Engineer: The target is SmpB, the SsrA-binding protein from Mycoplasma: MAKVIAKNPLARWNFDLLETYQAGLVLEGWEVKSIRQKKVDLRGAYCLFRKQELYVVNMHVDRYMNAEGNEKRDRKLLLKKQELRKLALSQKMRGLTIVPVTLTLSPRGLVKLTIALGRGKSKFDKREKIKERDQLRQNRSYF

The starting design is a 65-residue minibinder: MELELDPENIGKVYQALGEDSDIWVNPILMEDGKVEFQVDSDGVSEEEVKRVKEKIKELVEEANQ

Here is the predicted structure of the unmutated complex.
Amino acid sequence: MAKVIAKNPLARWNFDLLETYQAGLVLEGWEVKSIRQKKVDLRGAYCLFRKQELYVVNMHVDRYMNAEGNEKRDRKLLLKKQELRKLALSQKMRGLTIVPVTLTLSPRGLVKLTIALGRGKSKFDKREKIKERDQLRQNRSYF
Amino acid sequence: MELELDPENIGKVYQALGEDSDIWVNPILMEDGKVEFQVDSDGVSEEEVKRVKEKIKELVEEANQ
Repeated sequence: MAKVIAKNPLARWNFDLLETYQAGLVLEGWEVKSIRQKKVDLRGAYCLFRKQELYVVNMHVDRYMNAEGNEKRDRKLLLKKQELRKLALSQKMRGLTIVPVTLTLSPRGLVKLTIALGRGKSKFDKREKIKERDQLRQNRSYF
Repeated sequence: MELELDPENIGKVYQALGEDSDIWVNPILMEDGKVEFQVDSDGVSEEEVKRVKEKIKELVEEANQ
């Protein structure tokens, strides 16, 4: 079964997540090894287009042993042509952000990144979520 | 499967392959400047895996010309 390697805790905190997509990544061998050990951090990562290709930026992958490489290099994402068109159009026409959500391993060990179109939350929306979470945590203390 | 391919062309090969097959493929950048194409064979016939591997070789050759 697919194994969850990392989640981006800021994705749902900062955005209302809409459509999701599964993307491949262009990775170096040492990065795959580190990802399999869950030595990856998605906090603060985001996706952007460069020359009509989509990249995940600010994704940290810890170096594997003595490997040489940039831990935060921009990594090309791989999607179908129509998916890239939908993402680009949605970002441009709907003002949506593309955010990484979850990094997983397939049963065969293939790395997959779930990305989503997200609409940014206002300060008001965030305050309501904070109040709700604080109330739930206080109630749990009694039980 | 390792193949000679400029990393800049991985996206083009991936896009062309997606027109032919829905099989999940992971390219991995190797130290010697080659690309390792890992094909997800889970739930896919051996014949379809072989066909997809041959298609990848064709697409890479086209990208290298």

How does it sit?

Analyst: The structures here are computer models, and each effect on binding is predicted by scoring them, not measured. The binder's second strand runs beside a target loop, with L29 making a backbone hydrogen bond to target L27. On its first helix, Y14 rests against target L78 and L79. Binder W24, in a loop, covers target Q22, A23, G24, L110 and K112, while binder D40, S41 and D42 meet the patch formed by target R108 and L110.

Engineer: What does the first trial, L29I/Q38E, do?

Analyst: It is predicted to bind better and becomes the reference, the design that replacements build on and are compared with. I29 keeps the backbone bond to target L27 and adds one to G29. On the third strand, E38 forms a salt bridge with target R36. Either could be responsible.

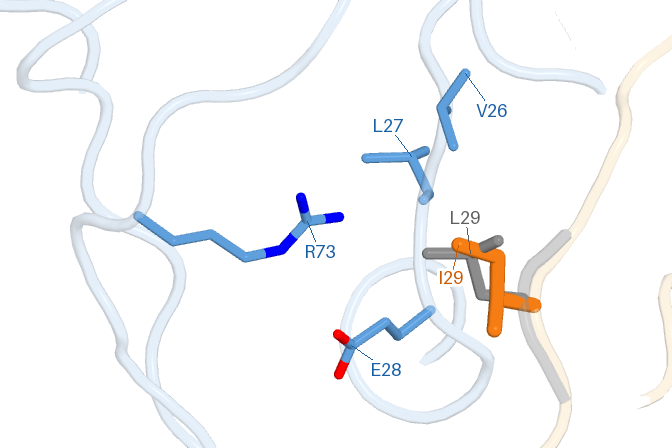
L29I beside target V26, L27 and E28, with the old side chain gray, the new one orange and target residues blue. These views use one predicted model apiece and draw its polar contacts as dashes; the description keeps to bonds found in a majority of the models.

Engineer: How about Y14H/V25A?

Analyst: The calculation strongly disfavors it. The smaller H14 trades packing against target L79 for a hydrogen bond to its backbone, and A25 loses a faint contact with target L110. Binder W24 also loses some packing, and E38 its salt bridge.

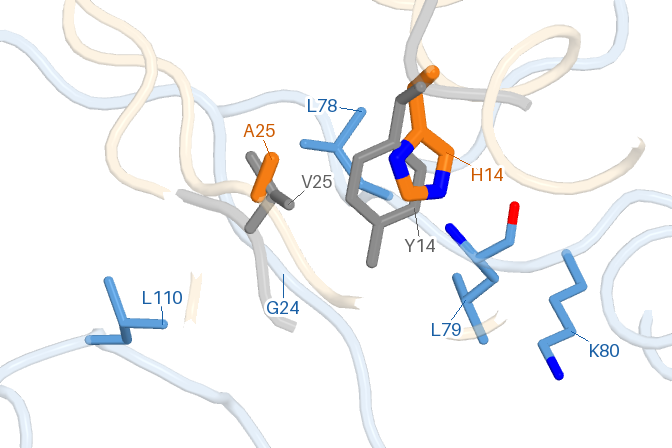
Y14H/V25A with target L78, L79 and L110.

Engineer: And E8A/I29M/E36D?

Analyst: That is predicted to bind far more weakly. M29 lacks the backbone bond to target G29, but binder position 8 still only grazes target K76, and position 36 has no stable contact either way. The contacts hardly explain so large a drop.

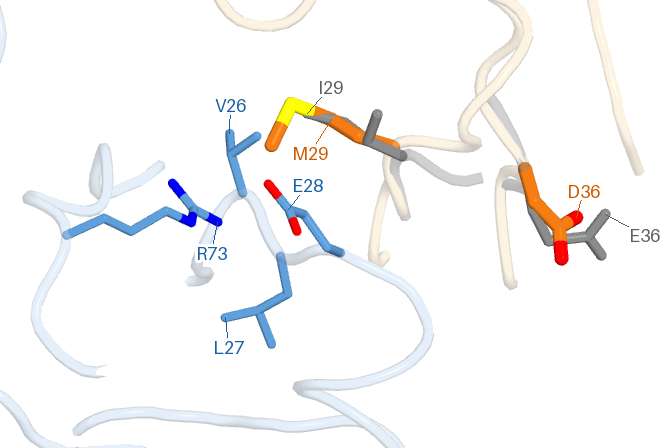
I29M and E36D, shown with target V26, L27 and E28.

Engineer: What happens with V39A/D40N?

Analyst: It is far inferior by the score, and the binder cannot be placed reliably. D40 lay against target L110 and V39 brushed it, but there are no trustworthy new contacts to compare.

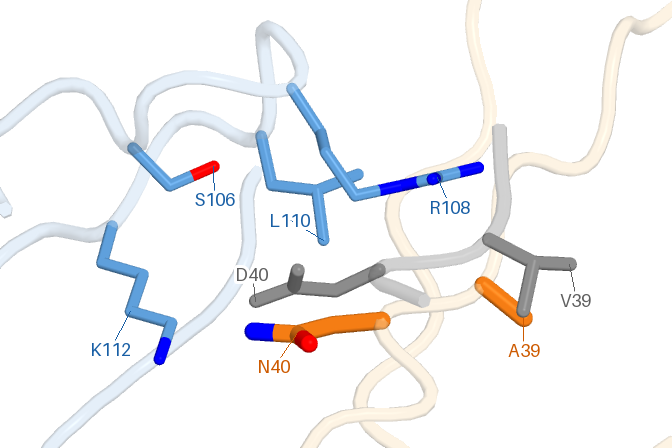
V39A/D40N near target R108 and L110.

Engineer: What about Y14W alone?

Analyst: It is predicted to bind more tightly and becomes the reference. W14 meets the same target leucines, L78 and L79, and its broader ring plausibly covers them better. The gain comes despite binder D22 losing its salt bridge to target K80.

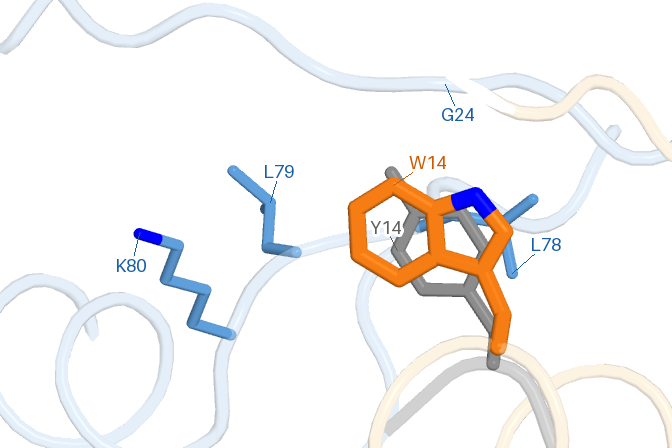
Y14W beside target L78, L79 and K80.

Engineer: How does E8S/I29M fare?

Analyst: The score is essentially unchanged, so the reference stays. S8 remains marginal, and M29 now holds the backbone bonds to both target L27 and G29. Methionine therefore looks tolerable, at least in this background.

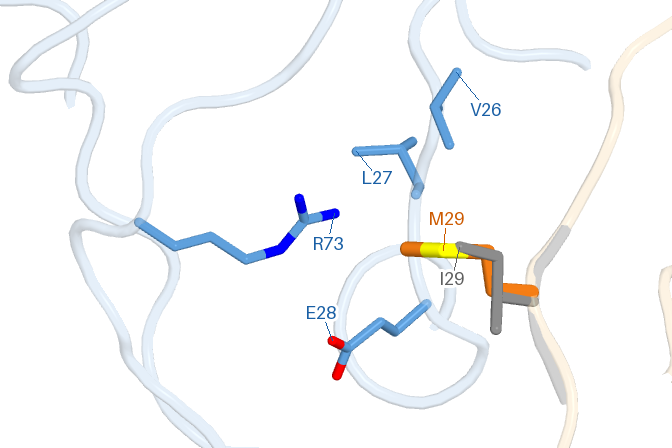
I29M against target V26, L27 and E28.

Engineer: And N26D?

Analyst: It scores about level and is not kept. On the second strand, aspartate does what the similarly shaped asparagine did, touching target L110 and hydrogen bonding to the backbone of V111. Binder W24 loses contact with target Q22 at no evident cost.

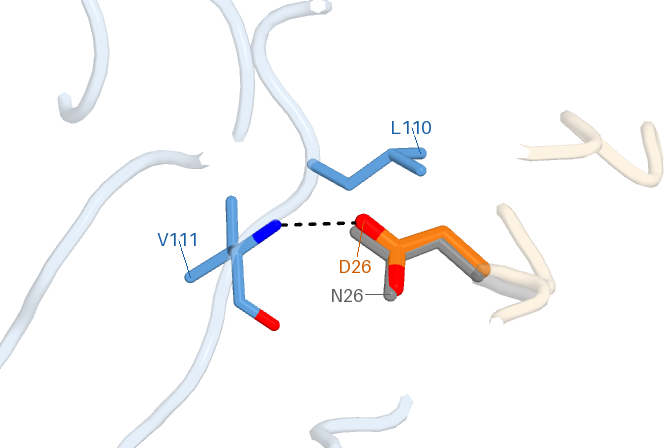
N26D with target L110 and V111.

Engineer: What does E8A/W14Y/E38Q give?

Analyst: A design predicted to bind worse. Q38 touches target L110 but cannot form the salt bridge to R36, and the smaller ring returns to the target leucines. Binder D22 regains its bridge to target K80 without rescuing the result. This fits the earlier gains, although no replacement is isolated.

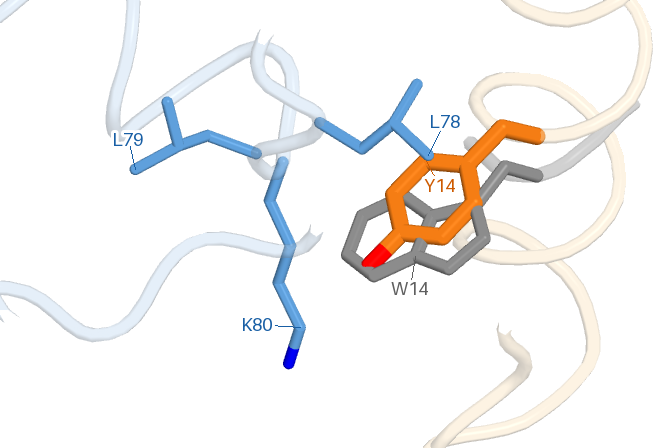
W14Y next to target L78, L79 and K80.

Engineer: And V25N by itself?

Analyst: Predicted binding is much weaker. N25 lies closer against target L110, but binder W24 loses target Q22 and A23, and binder Q15 stops packing against target K81. Valine suits strands, so it may support the shape that positions those residues.

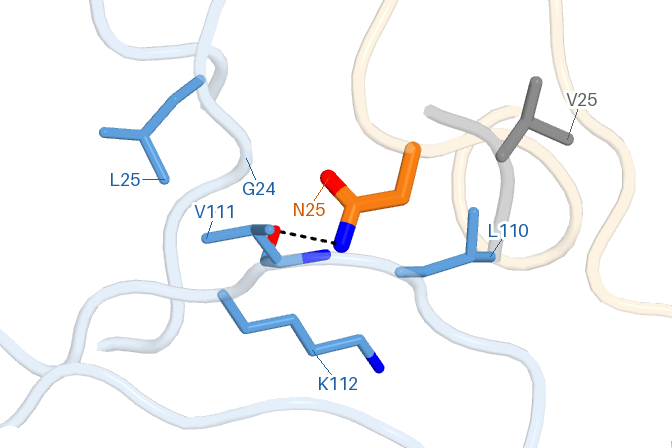
V25N among target G24, L110 and K112.

Engineer: What about V25M/I29W/S41Y?

Analyst: The calculation disfavors it. W29 keeps its backbone bonds but no longer rests on target V26, Y41 gives up serine's hydrogen bond to target R108, and M25 makes no lasting contact. Any of these could contribute.

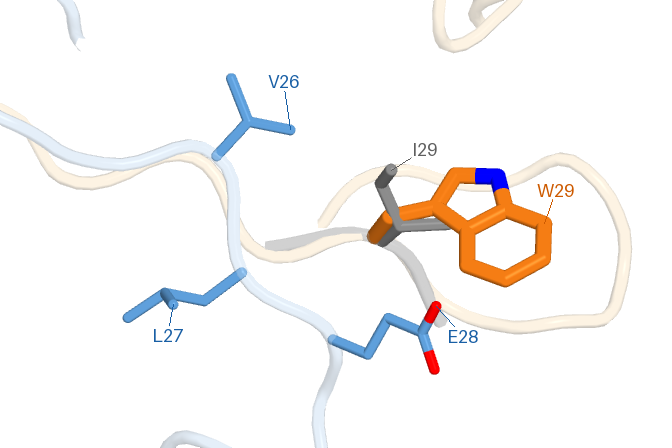
I29W alongside target V26, L27 and E28.

Engineer: How does G11A/G18R/N26D compare?

Analyst: It is favored by the calculation and becomes the reference. On the first helix, A11 lightly touches target K76 as well as L78, and R18 reaches target K80 despite their like charges. D26 keeps asparagine's contacts and was neutral alone, which points to the helix replacements or the combination. Replacing flexible glycines may steady the helix.

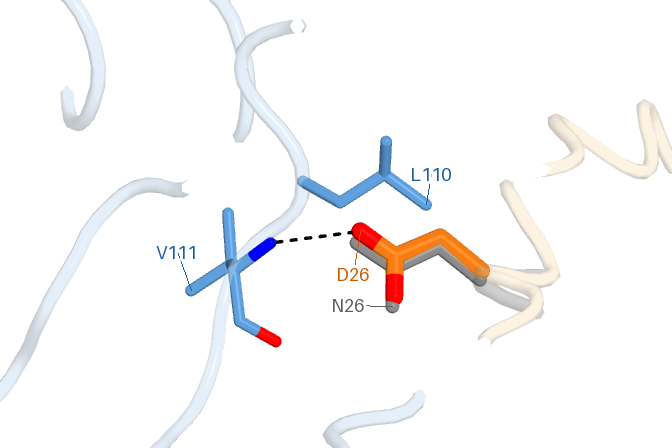
N26D beside target L110 and V111.

Engineer: What does A11L do?

Analyst: It makes no real difference to the score, so alanine stays. Leucine packs against target E53, K76 and L78, but the added contact brings no predicted benefit.

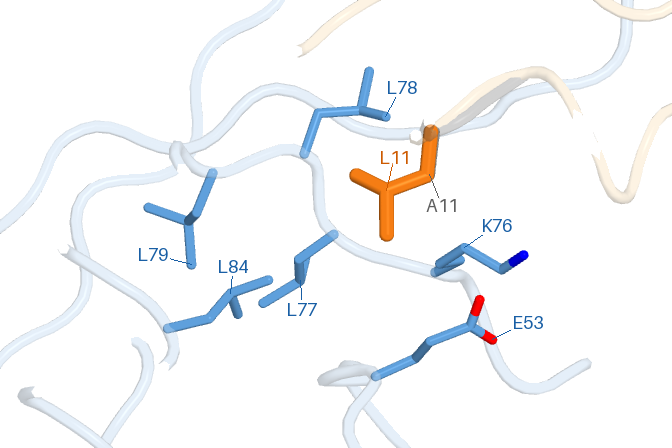
A11L with target E53, K76 and L78.

Engineer: And E8R/E38W/D40S?

Analyst: This trial is predicted to bind much worse. W38 forfeits the salt bridge to target R36, S40 only skims target R108 and L110, and R8 stays peripheral. Removing acidic residues near a basic target surface probably hurts.

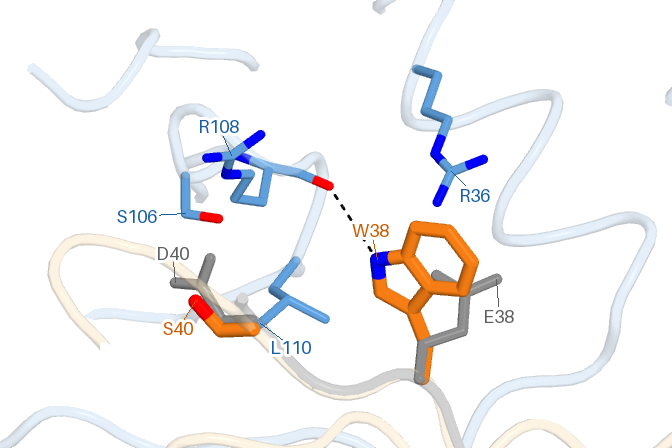
E38W and D40S near target R36, R108 and L110.

Engineer: What happens with E8Q/R18P/D40L?

Analyst: By the score it is far inferior. P18 loses target K80, and proline may distort the helix. Binder W24 shifts off target A23, G24 and K112. New contacts, including Q8 with target K76 and L40 with target R108, do not compensate.

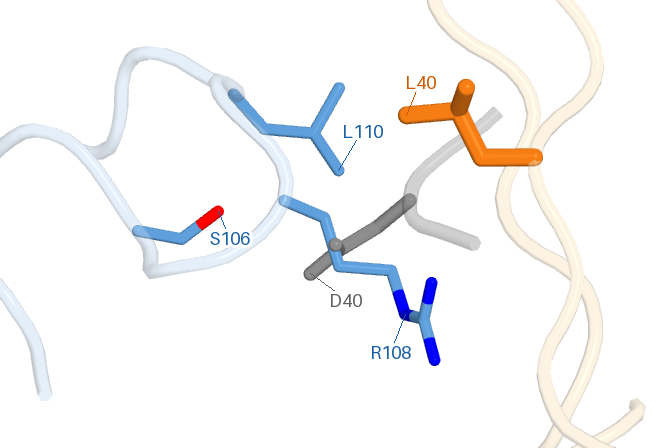
D40L beside target S106, R108 and L110.

Engineer: How about E8D/R18Y/I29S?

Analyst: It is heavily disfavored by the calculation, and no dependable binding arrangement emerges. Serine may be too small and polar to replace isoleucine against target V26 and E28, but the other replacements could matter too.

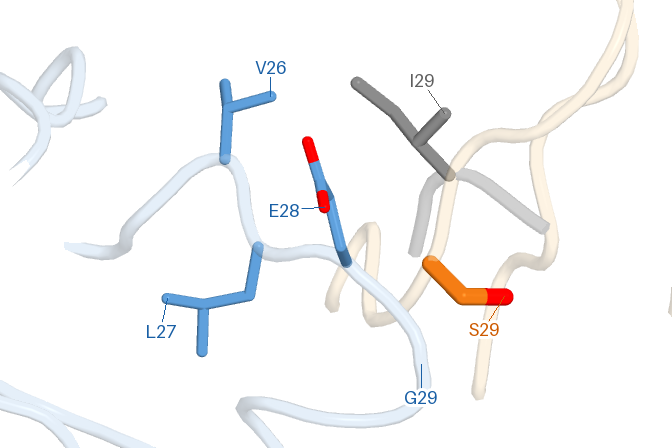
I29S with target V26, L27, E28 and G29, the variant overlaid on the earlier design's pose.

Engineer: And W14V/R18D/W24M?

Analyst: It is predicted to bind far more weakly, again with uncertain placement. The rings that covered target L78, L79 and the patch around G24 are gone, as is the arginine beside target K80. Lost aromatic packing is a plausible cause.

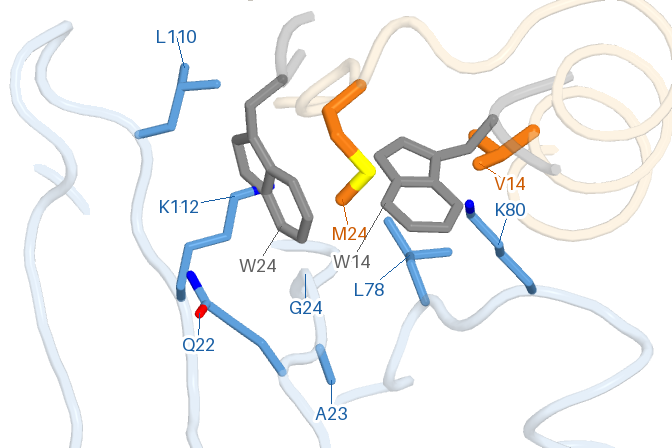
W14V and W24M with target G24, L78, L110 and K112.

Engineer: What does I28K/I29F give?

Analyst: Much worse predicted binding. K28 leaves target E28 and V32 for G109 and L110, while F29 touches target L27 but loses the backbone bonds. The strand appears to slip out of its pairing.

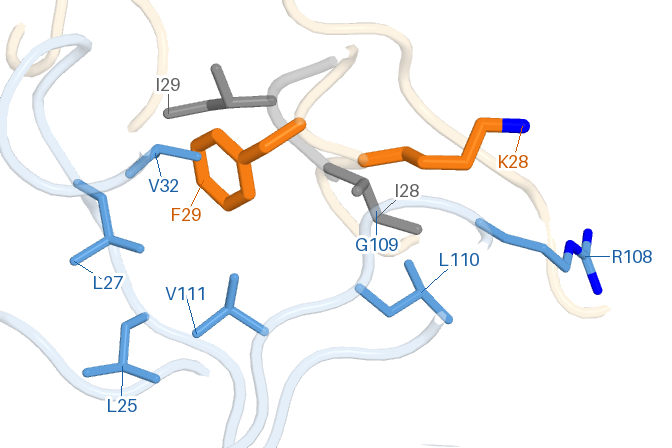
I28K/I29F near target L27, V32 and L110, with the old binder overlaid on the new pose.

Engineer: And P27F/I28R?

Analyst: It is inferior by the score. F27 loses proline's contact with target L78. R28 still meets target V32 but brings positive charge near target R36, which may repel it.

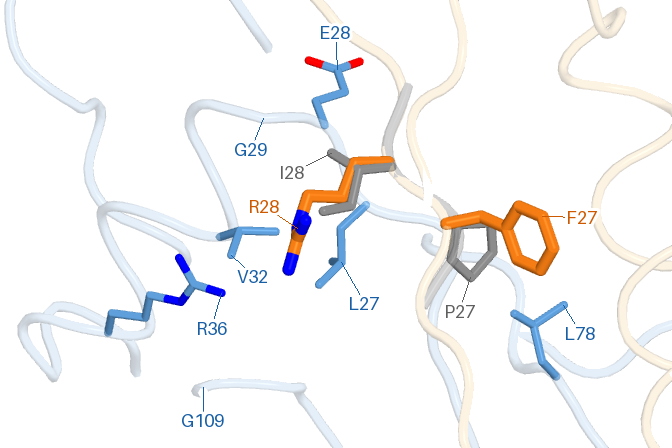
P27F/I28R with target V32, R36 and L78.

Engineer: Which design comes out best overall?

Analyst: The one carrying G11A/Y14W/G18R/N26D/L29I/Q38E. It is predicted to bind far better than the start, with a confidently modelled interface.

Its sequence is: MELELDPENIAKVWQALREDSDIWVDPIIMEDGKVEFEVDSDGVSEEEVKRVKEKIKELVEEANQ

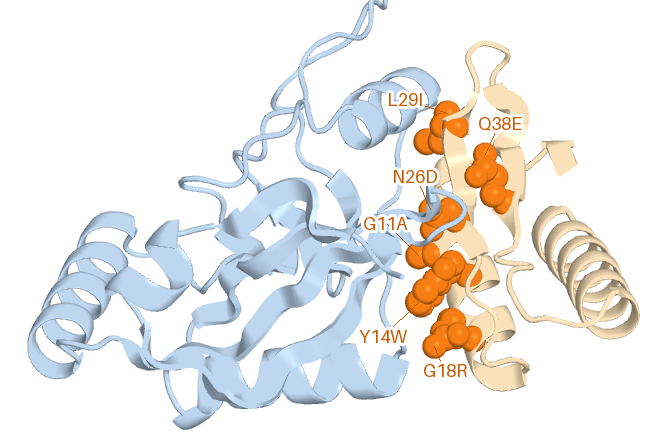
The whole final complex, with the target pale blue, the binder pale orange and side chains that differ from the start as orange spheres.

Engineer: So what does this target want from a binder?

Analyst: The predictions favor a strand whose backbone bonds to target L27 and G29, with isoleucine or perhaps methionine at binder position 29, preceded by nonpolar P27 and I28. Binder position 26 accepts asparagine or aspartate for bonding to target V111.

They also favor broad aromatic rings: W14 on target L78 and L79, the only gain traced to a single replacement, and probably W24 over target A23, G24, L110 and K112. Binder E38 supplies an acidic partner for target R36, while D40 and S41 meet target L110 and R108. Binder A11 and R18 seem preferable to glycines, though that evidence comes from a combined change.

The calculation argues against asparagine in place of binder V25, even though the valine scarcely meets the target. Less certainly, because they came in groups, it disfavors positive charge at binder position 28, serine or aromatics at 29, smaller side chains at 14, proline at 18 and replacing D40.